Engineer: The target is a cytoplasmic-like dynein heavy chain from Mya arenaria, possibly just one domain of it.

Target sequence: MSKEDKLKLLEEKAEKVATLSKRDMTELKSFGNPPTAIVDVLGATLKLLGEENTDWKNIMYSMSRNDGRSMQDLIADYDPDDVPDDKRAEAKKTLSQYDFEKVNRISVFTAVVYAWAVVAADF

Starting minibinder, 86 residues: SKEEAVRAILKSKREVQPKFRELIIRTQREGRGDAEEIVERLERSSAASLAALKVLLDGVSGANEAELERDMETARRIAEEVLRLN

Backbone model:
Amino acid sequence: MSKEDKLKLLEEKAEKVATLSKRDMTELKSFGNPPTAIVDVLGATLKLLGEENTDWKNIMYSMSRNDGRSMQDLIADYDPDDVPDDKRAEAKKTLSQYDFEKVNRISVFTAVVYAWAVVAADF
Amino acid sequence: SKEEAVRAILKSKREVQPKFRELIIRTQREGRGDAEEIVERLERSSAASLAALKVLLDGVSGANEAELERDMETARRIAEEVLRLN
Repeated sequence: MSKEDKLKLLEEKAEKVATLSKRDMTELKSFGNPPTAIVDVLGATLKLLGEENTDWKNIMYSMSRNDGRSMQDLIADYDPDDVPDDKRAEAKKTLSQYDFEKVNRISVFTAVVYAWAVVAADF
Repeated sequence: SKEEAVRAILKSKREVQPKFRELIIRTQREGRGDAEEIVERLERSSAASLAALKVLLDGVSGANEAELERDMETARRIAEEVLRLN
């Protein structure tokens, strides 16, 4: 896949993330002890976005921000050229443990983010 | 190049979308009597600008270098016109 095709695909996935509802997010934040897949996928996403702290508390904080710097806001403004190669490789390794359907059975929000993150890590 | 064109078109989109969002939110917050009419006009303008950028983006794969350069300039002008809105 050419780089221009990857950039177009990345934008398509980012648009899907932008359409996620508050209900989808609220359902996810209700986990007291989230499944490992959720923490792995959303943690890898934060890593691609330049965050070092991938704890569940920070994941929830990132999703909940209303200051224009939420996880969803940062995904919309993501540039793969800003991401160190080692961070992309780390995220890609974590994400390789999963597939869209496995994640989607657990969380629609996380699955939509997963679909973006897989593309974002493959630059 | 095709990559340059995609990046330029997406850059324009990323300037256009938040500008329209800002204008719509400001209009709603101000609550003037014509706010609904102004918001509707802004939504139509936003949809038209984004549709034009989508057409350019969809055309990148089949474009030659002259067409790519023209389309990059078109995308830039679309964003410039939107950014001048009050």

How does the binder sit?

Analyst: Every structure and binding effect here is computed, and none is measured. The binder lies mainly on its first helix. Its K2, E3, V6 and L10 rest against the target's E4, K3, L7, K8 and E11. Binder R7 forms salt bridges with target D79 and D81, K13 with E11 and E15, and R14 with E11. From the second helix, binder L57 leans on target K8.

Engineer: Is binding lost with R7H, K13H and L57W together?

Analyst: Yes, predicted binding declines sharply, and the binder has no reliable placement. The histidines are shorter and mostly neutral, so they probably give up the salt bridges of binder R7 and K13, while tryptophan adds bulk beside target K8. This trial cannot separate those effects.

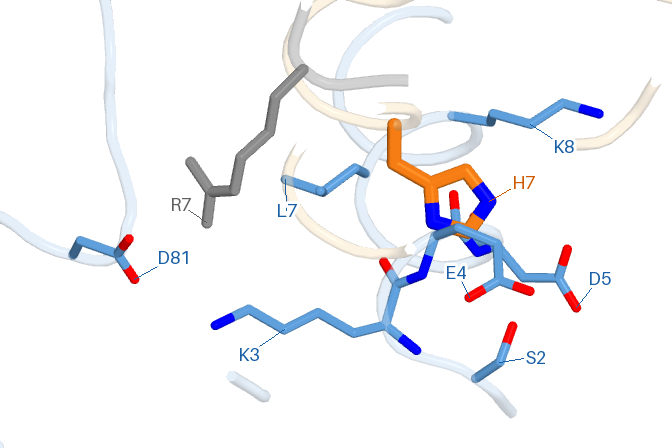
R7H overlaid on the starting pose near target K3, L7 and D81, with the old side chain gray, the new one orange and target residues blue. Dashes in these pictures mark polar contacts in a single prediction; the discussion ignores those that don't recur across predictions.

Engineer: Are E3Q, R7P and L57D likely to hurt the interaction?

Analyst: Yes, they likely hurt it badly, and no dependable pose emerges. Glutamine lacks the charge that pairs with target K3, proline removes the arginine and may distort the first helix, and aspartate replaces a hydrophobic contact with target K8. Any could contribute.

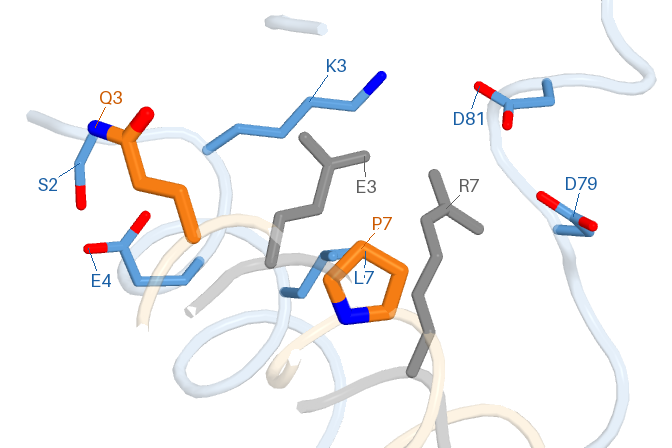
R7P and E3Q overlaid on the starting pose, with target K3, L7, D79 and D81.

Engineer: Would L10I tighten or loosen the grip?

Analyst: Tighten it, the prediction says, so this becomes the current lead. Both side chains rest against target E11. Isoleucine branches closer to the backbone and may fit differently, but the contacts at this position don't explain the gain.

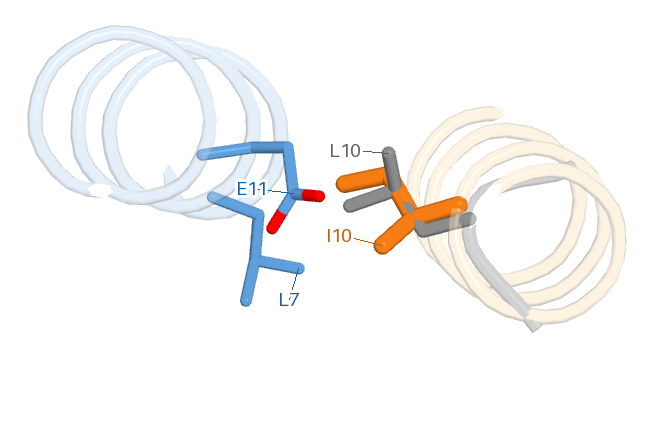
L10I beside target L7 and E11.

Engineer: Do I10L, E80A and N86Q make it bind better?

Analyst: No, it is predicted to bind worse. Binder position 10 still meets target E11, and the other two sites stay off the interface. However, binder R14 loses its hydrogen bond to the backbone of target Y78, K13 no longer nestles against target E11, and E3 approaches the like-charged target D81. Undoing L10I is a plausible cause, though it isn't isolated.

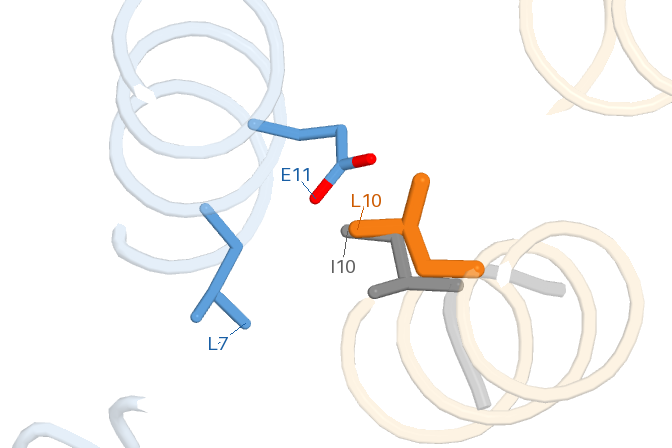
I10L beside target L7 and E11.

Engineer: Is binding lower or higher after E3P, I10M and K13Q?

Analyst: Much lower in the prediction, with no trustworthy pose. Neutral glutamine cannot keep binder K13's salt bridges to target E11 and E15. The other mutations alter contacts with target K3 and E11, so the blame may be shared.

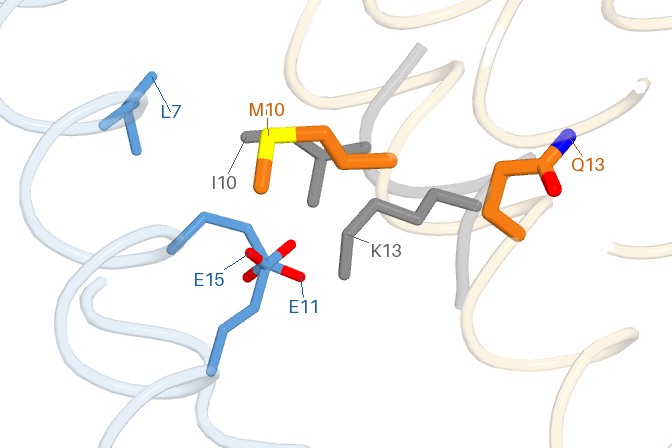
I10M and K13Q overlaid on the lead's pose, with target L7, E11 and E15.

Engineer: After V6A, R7M and K13L, how well does it bind?

Analyst: Probably far less well, and it sits differently. Binder V6 touches target E4, L7 and K8 in the current lead, whereas A6 holds nothing steadily. Neither does L13, and M7 only grazes target R105. Shrinking the valine while removing two positive charges seems to leave too little to hold the original site.

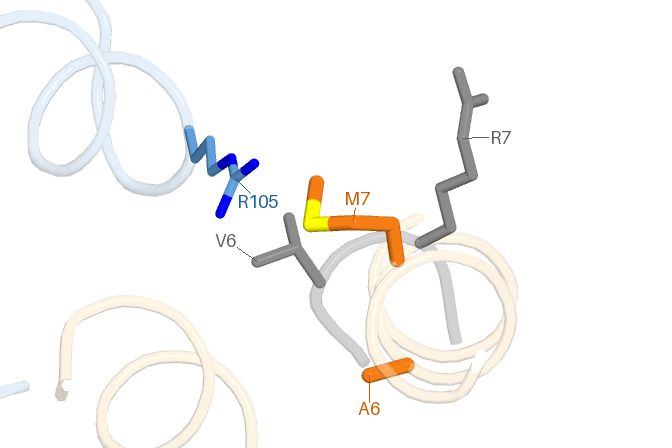
R7M and V6A near target R105, with the old binder overlaid on the new pose.

Engineer: Is binding lost with S45A?

Analyst: No, it's predicted to be preserved. This second-helix position makes no lasting target contact as serine or alanine. The mutation is not carried forward.

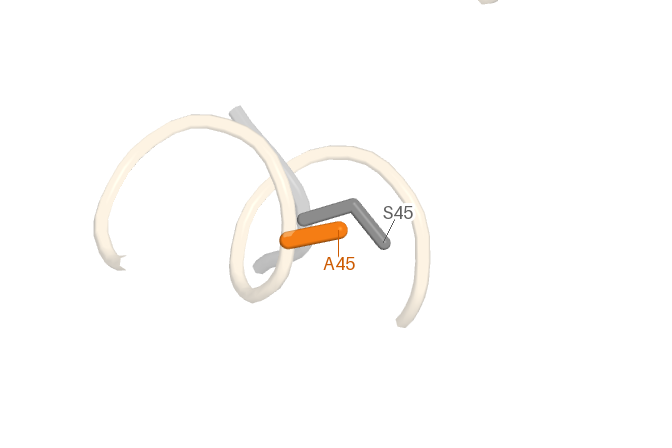
S45A, with no target residue close enough to be drawn.

Engineer: Is K13M likely to hurt the interaction?

Analyst: Yes, it likely does severe harm, leaving the binder's placement uncertain. Methionine is long and flexible like lysine but uncharged. That suggests binder position 13 needs its positive tip between target E11 and E15, and that a similar shape is not enough.

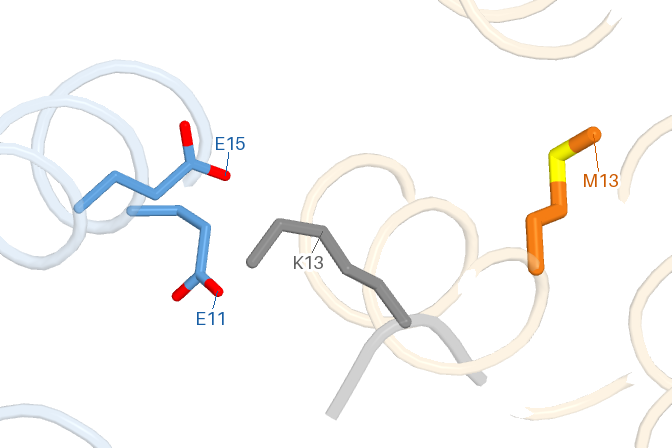
K13M overlaid on the lead's pose, with target E11 and E15.

Engineer: Would R14Y tighten or loosen the grip?

Analyst: Loosen it greatly, by prediction, and no convincing pose remains. Binder R14 pairs with target E11, lies against D77 and hydrogen-bonds to the backbone of Y78. Tyrosine's large, rigid ring may be unable to fit among those partners.

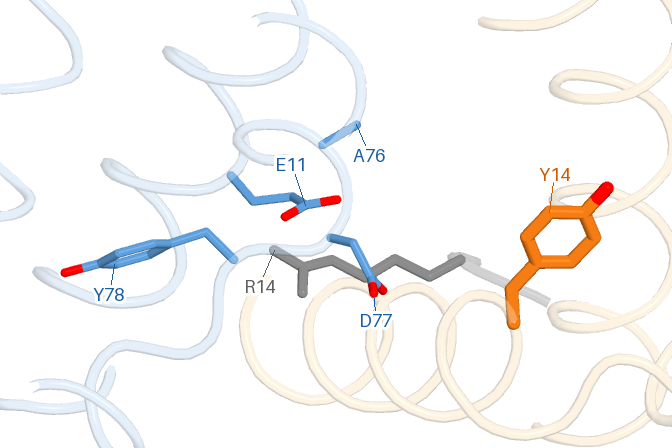
R14Y overlaid on the lead's pose, with target E11, A76, D77 and Y78.

Engineer: Do I10L, R70E and D71H make it bind better?

Analyst: Yes, predicted binding goes up, and all three enter the current lead. Binder L10 now touches target L7 as well as E11. Binder R14 leaves target E11 and Y78 for a salt bridge with D79, P18 settles against target D77, and V6 loses target E4. Positions 70 and 71, in the binder's third helix, stay off the interface. Since I10L also appears in a losing trial, they may help indirectly, but no mutation can be credited alone.

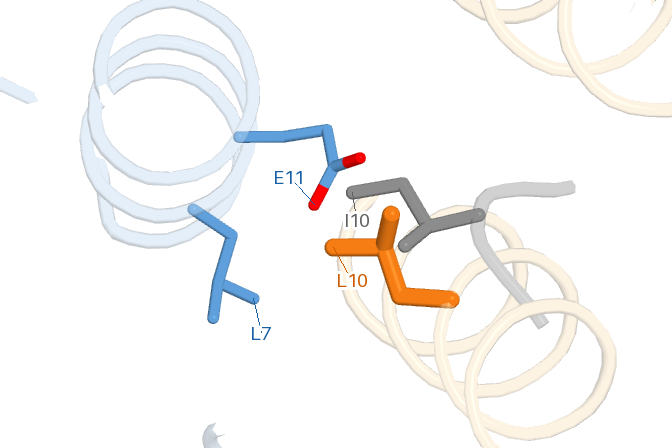
I10L with target L7 and E11.

Engineer: Is binding lower or higher after R21K?

Analyst: The prediction is far lower. In the current lead, binder R21, further along the first helix, bridges target D73 and D77 and rests against G68. Lysine keeps the salt bridges but loses G68. Arginine's broad, flat tip may fill this spot better, though the penalty is large for so small a change in contacts.

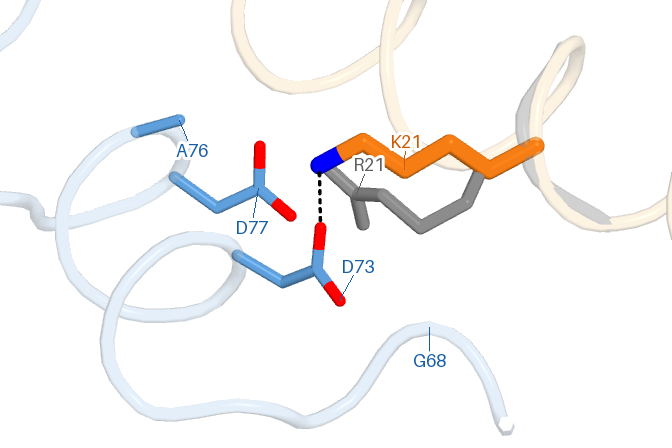
R21K with target G68, D73, A76 and D77.

Engineer: After E3D, how well does it bind?

Analyst: Probably much less well, with no pose that can be trusted. Binder E3 lies against target K3. Aspartate keeps the charge but is shorter and less comfortable in a helix, so reach or helix stability may be what matters.

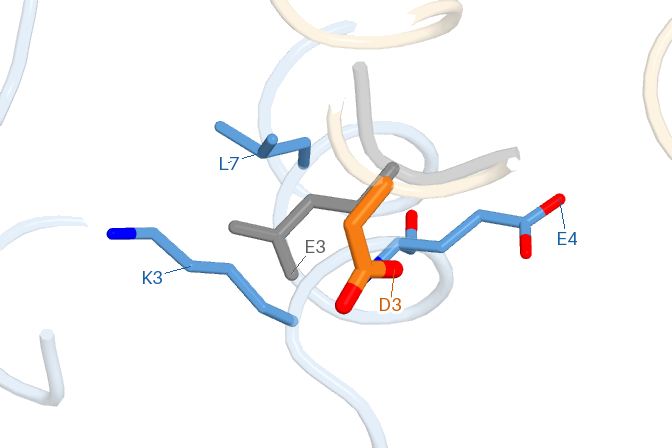
E3D with target K3, E4 and L7.

Engineer: Is binding lost with R14H?

Analyst: No, the prediction is a gain, making this the current lead. Binder position 14 gives up its salt bridge to target D79 but stays against D77, and the histidine hydrogen-bonds to E11 and the backbone of A76 and Y78. Binder Q17 also gains hydrogen bonds to target D77 and the A76 backbone. A compact polar ring seems to suit this spot better than long arginine or bulky tyrosine.

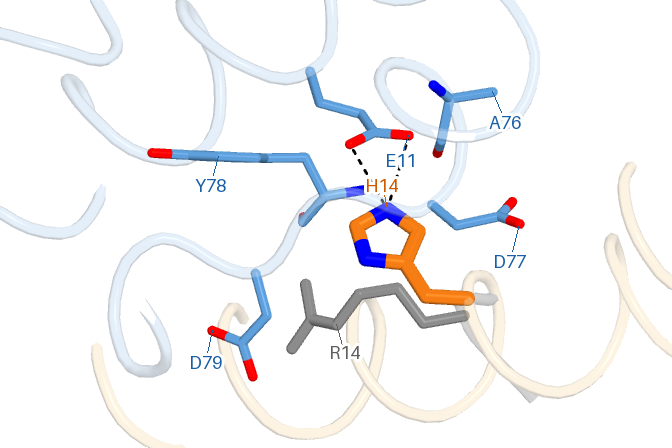
R14H with target E11, A76, D77, Y78 and D79.

Engineer: Are K2D, E3M and K13R likely to hurt the interaction?

Analyst: Yes, they likely hurt it greatly, and the placement becomes unreliable. Aspartate puts a negative charge beside target E4, and methionine removes one beside target K3. Arginine keeps the charge facing target E11 and E15 but changes the shape. It cannot be judged separately here.

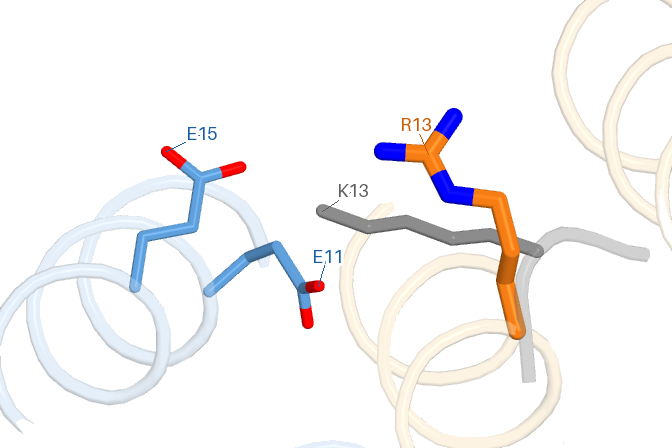
K13R overlaid on the lead's pose, with target E11 and E15.

Engineer: Would E3A, P18Y and S61D tighten or loosen the grip?

Analyst: They are expected to loosen it a great deal. Binder A3 still touches target K3, and position 61 still only brushes target K8. But Y18 loses proline's contact with target D77, and neighboring Q17 loses its hydrogen bonds. Binder R7 gains contacts with target D79 and D81, apparently too little to compensate. The losses cluster near P18Y, though it isn't isolated.

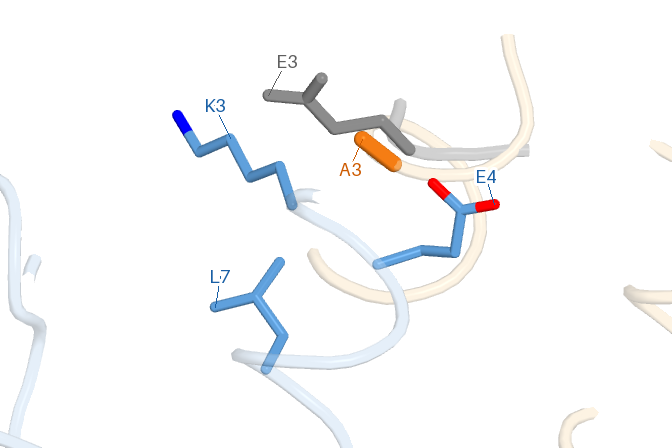
E3A with target K3, E4 and L7.

Engineer: Do E3P, P18V and L57E make it bind better?

Analyst: No, predicted binding is far worse, and no credible pose appears. The mutations replace side chains that meet target K3, D77 and K8, respectively. Glutamate might seem a good partner for K8, but any such pairing fails to rescue this combination.

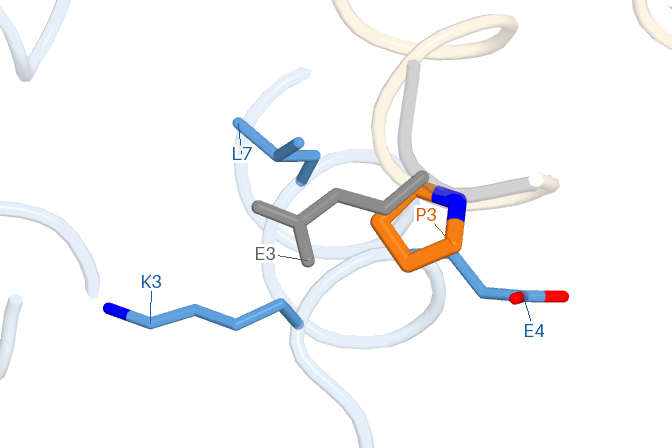
E3P overlaid on the lead's pose, with target K3, E4 and L7.

Engineer: Is binding lower or higher after L57R?

Analyst: It is modelled as much lower, without a settled pose. Binder L57 probably covers the hydrocarbon stem of target K8. Arginine would spoil that fit and bring a like charge close, despite the acidic residues nearby.

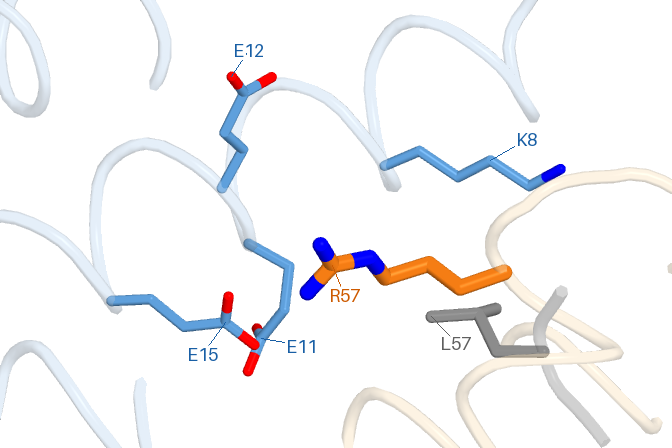
L57R overlaid on the lead's pose, with target K8, E11, E12 and E15.

Engineer: After L57W, how well does it bind?

Analyst: Probably far less well. Tryptophan keeps target K8 and reaches E11, but binder V6 loses K8 and H14 loses its hydrogen bond to E11. The larger ring seems to disturb the first helix's contacts, so being hydrophobic is not enough.

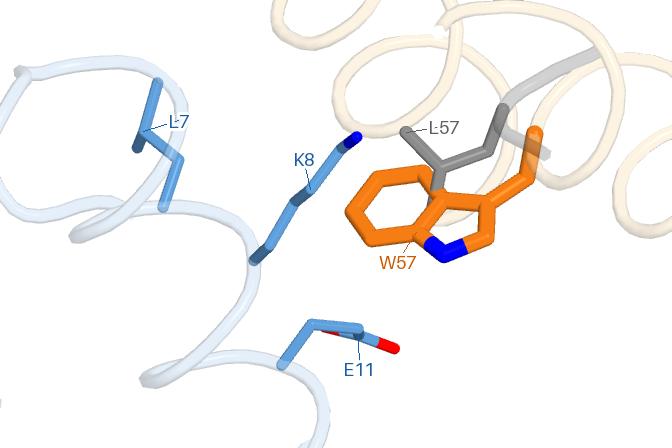
L57W with target L7, K8 and E11.

Engineer: Which design comes out best overall?

Analyst: The current lead, carrying R14H, R70E and D71H, with position 10 back at leucine. It is predicted to bind far better than the start, and its interface is modelled with confidence.

Final sequence: SKEEAVRAILKSKHEVQPKFRELIIRTQREGRGDAEEIVERLERSSAASLAALKVLLDGVSGANEAELEEHMETARRIAEEVLRLN

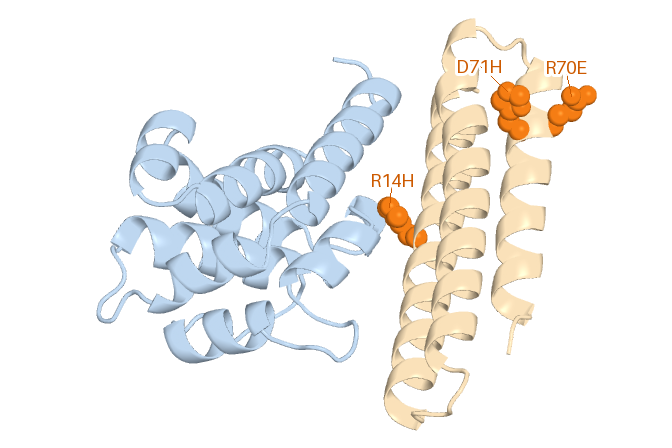
The final complex, with the target pale blue, the binder pale orange and side chains that differ from the start as orange spheres.

Engineer: So what does this target want from a binder?

Analyst: The predictions favor a helix that presents positive and polar side chains to a largely acidic surface. Binder K13 pairs with target E11 and E15, and R21 with D73 and D77. Compact H14, supported by Q17 and P18, engages target A76 through Y78. Binder V6, L10 and L57 supply modest hydrophobic side chains around target L7 and K8, and I25 rests on target D67. Position 10 also accepts isoleucine. Near the helix's start, binder E3 meets target K3 and R7 pairs with target D81, although R7 is never changed alone.

The predictions disfavor removing the charge at binder position 13, tyrosine at 14, and bulky or charged residues at 57. Even E3D and R21K fare badly, so length and shape appear to matter along with charge.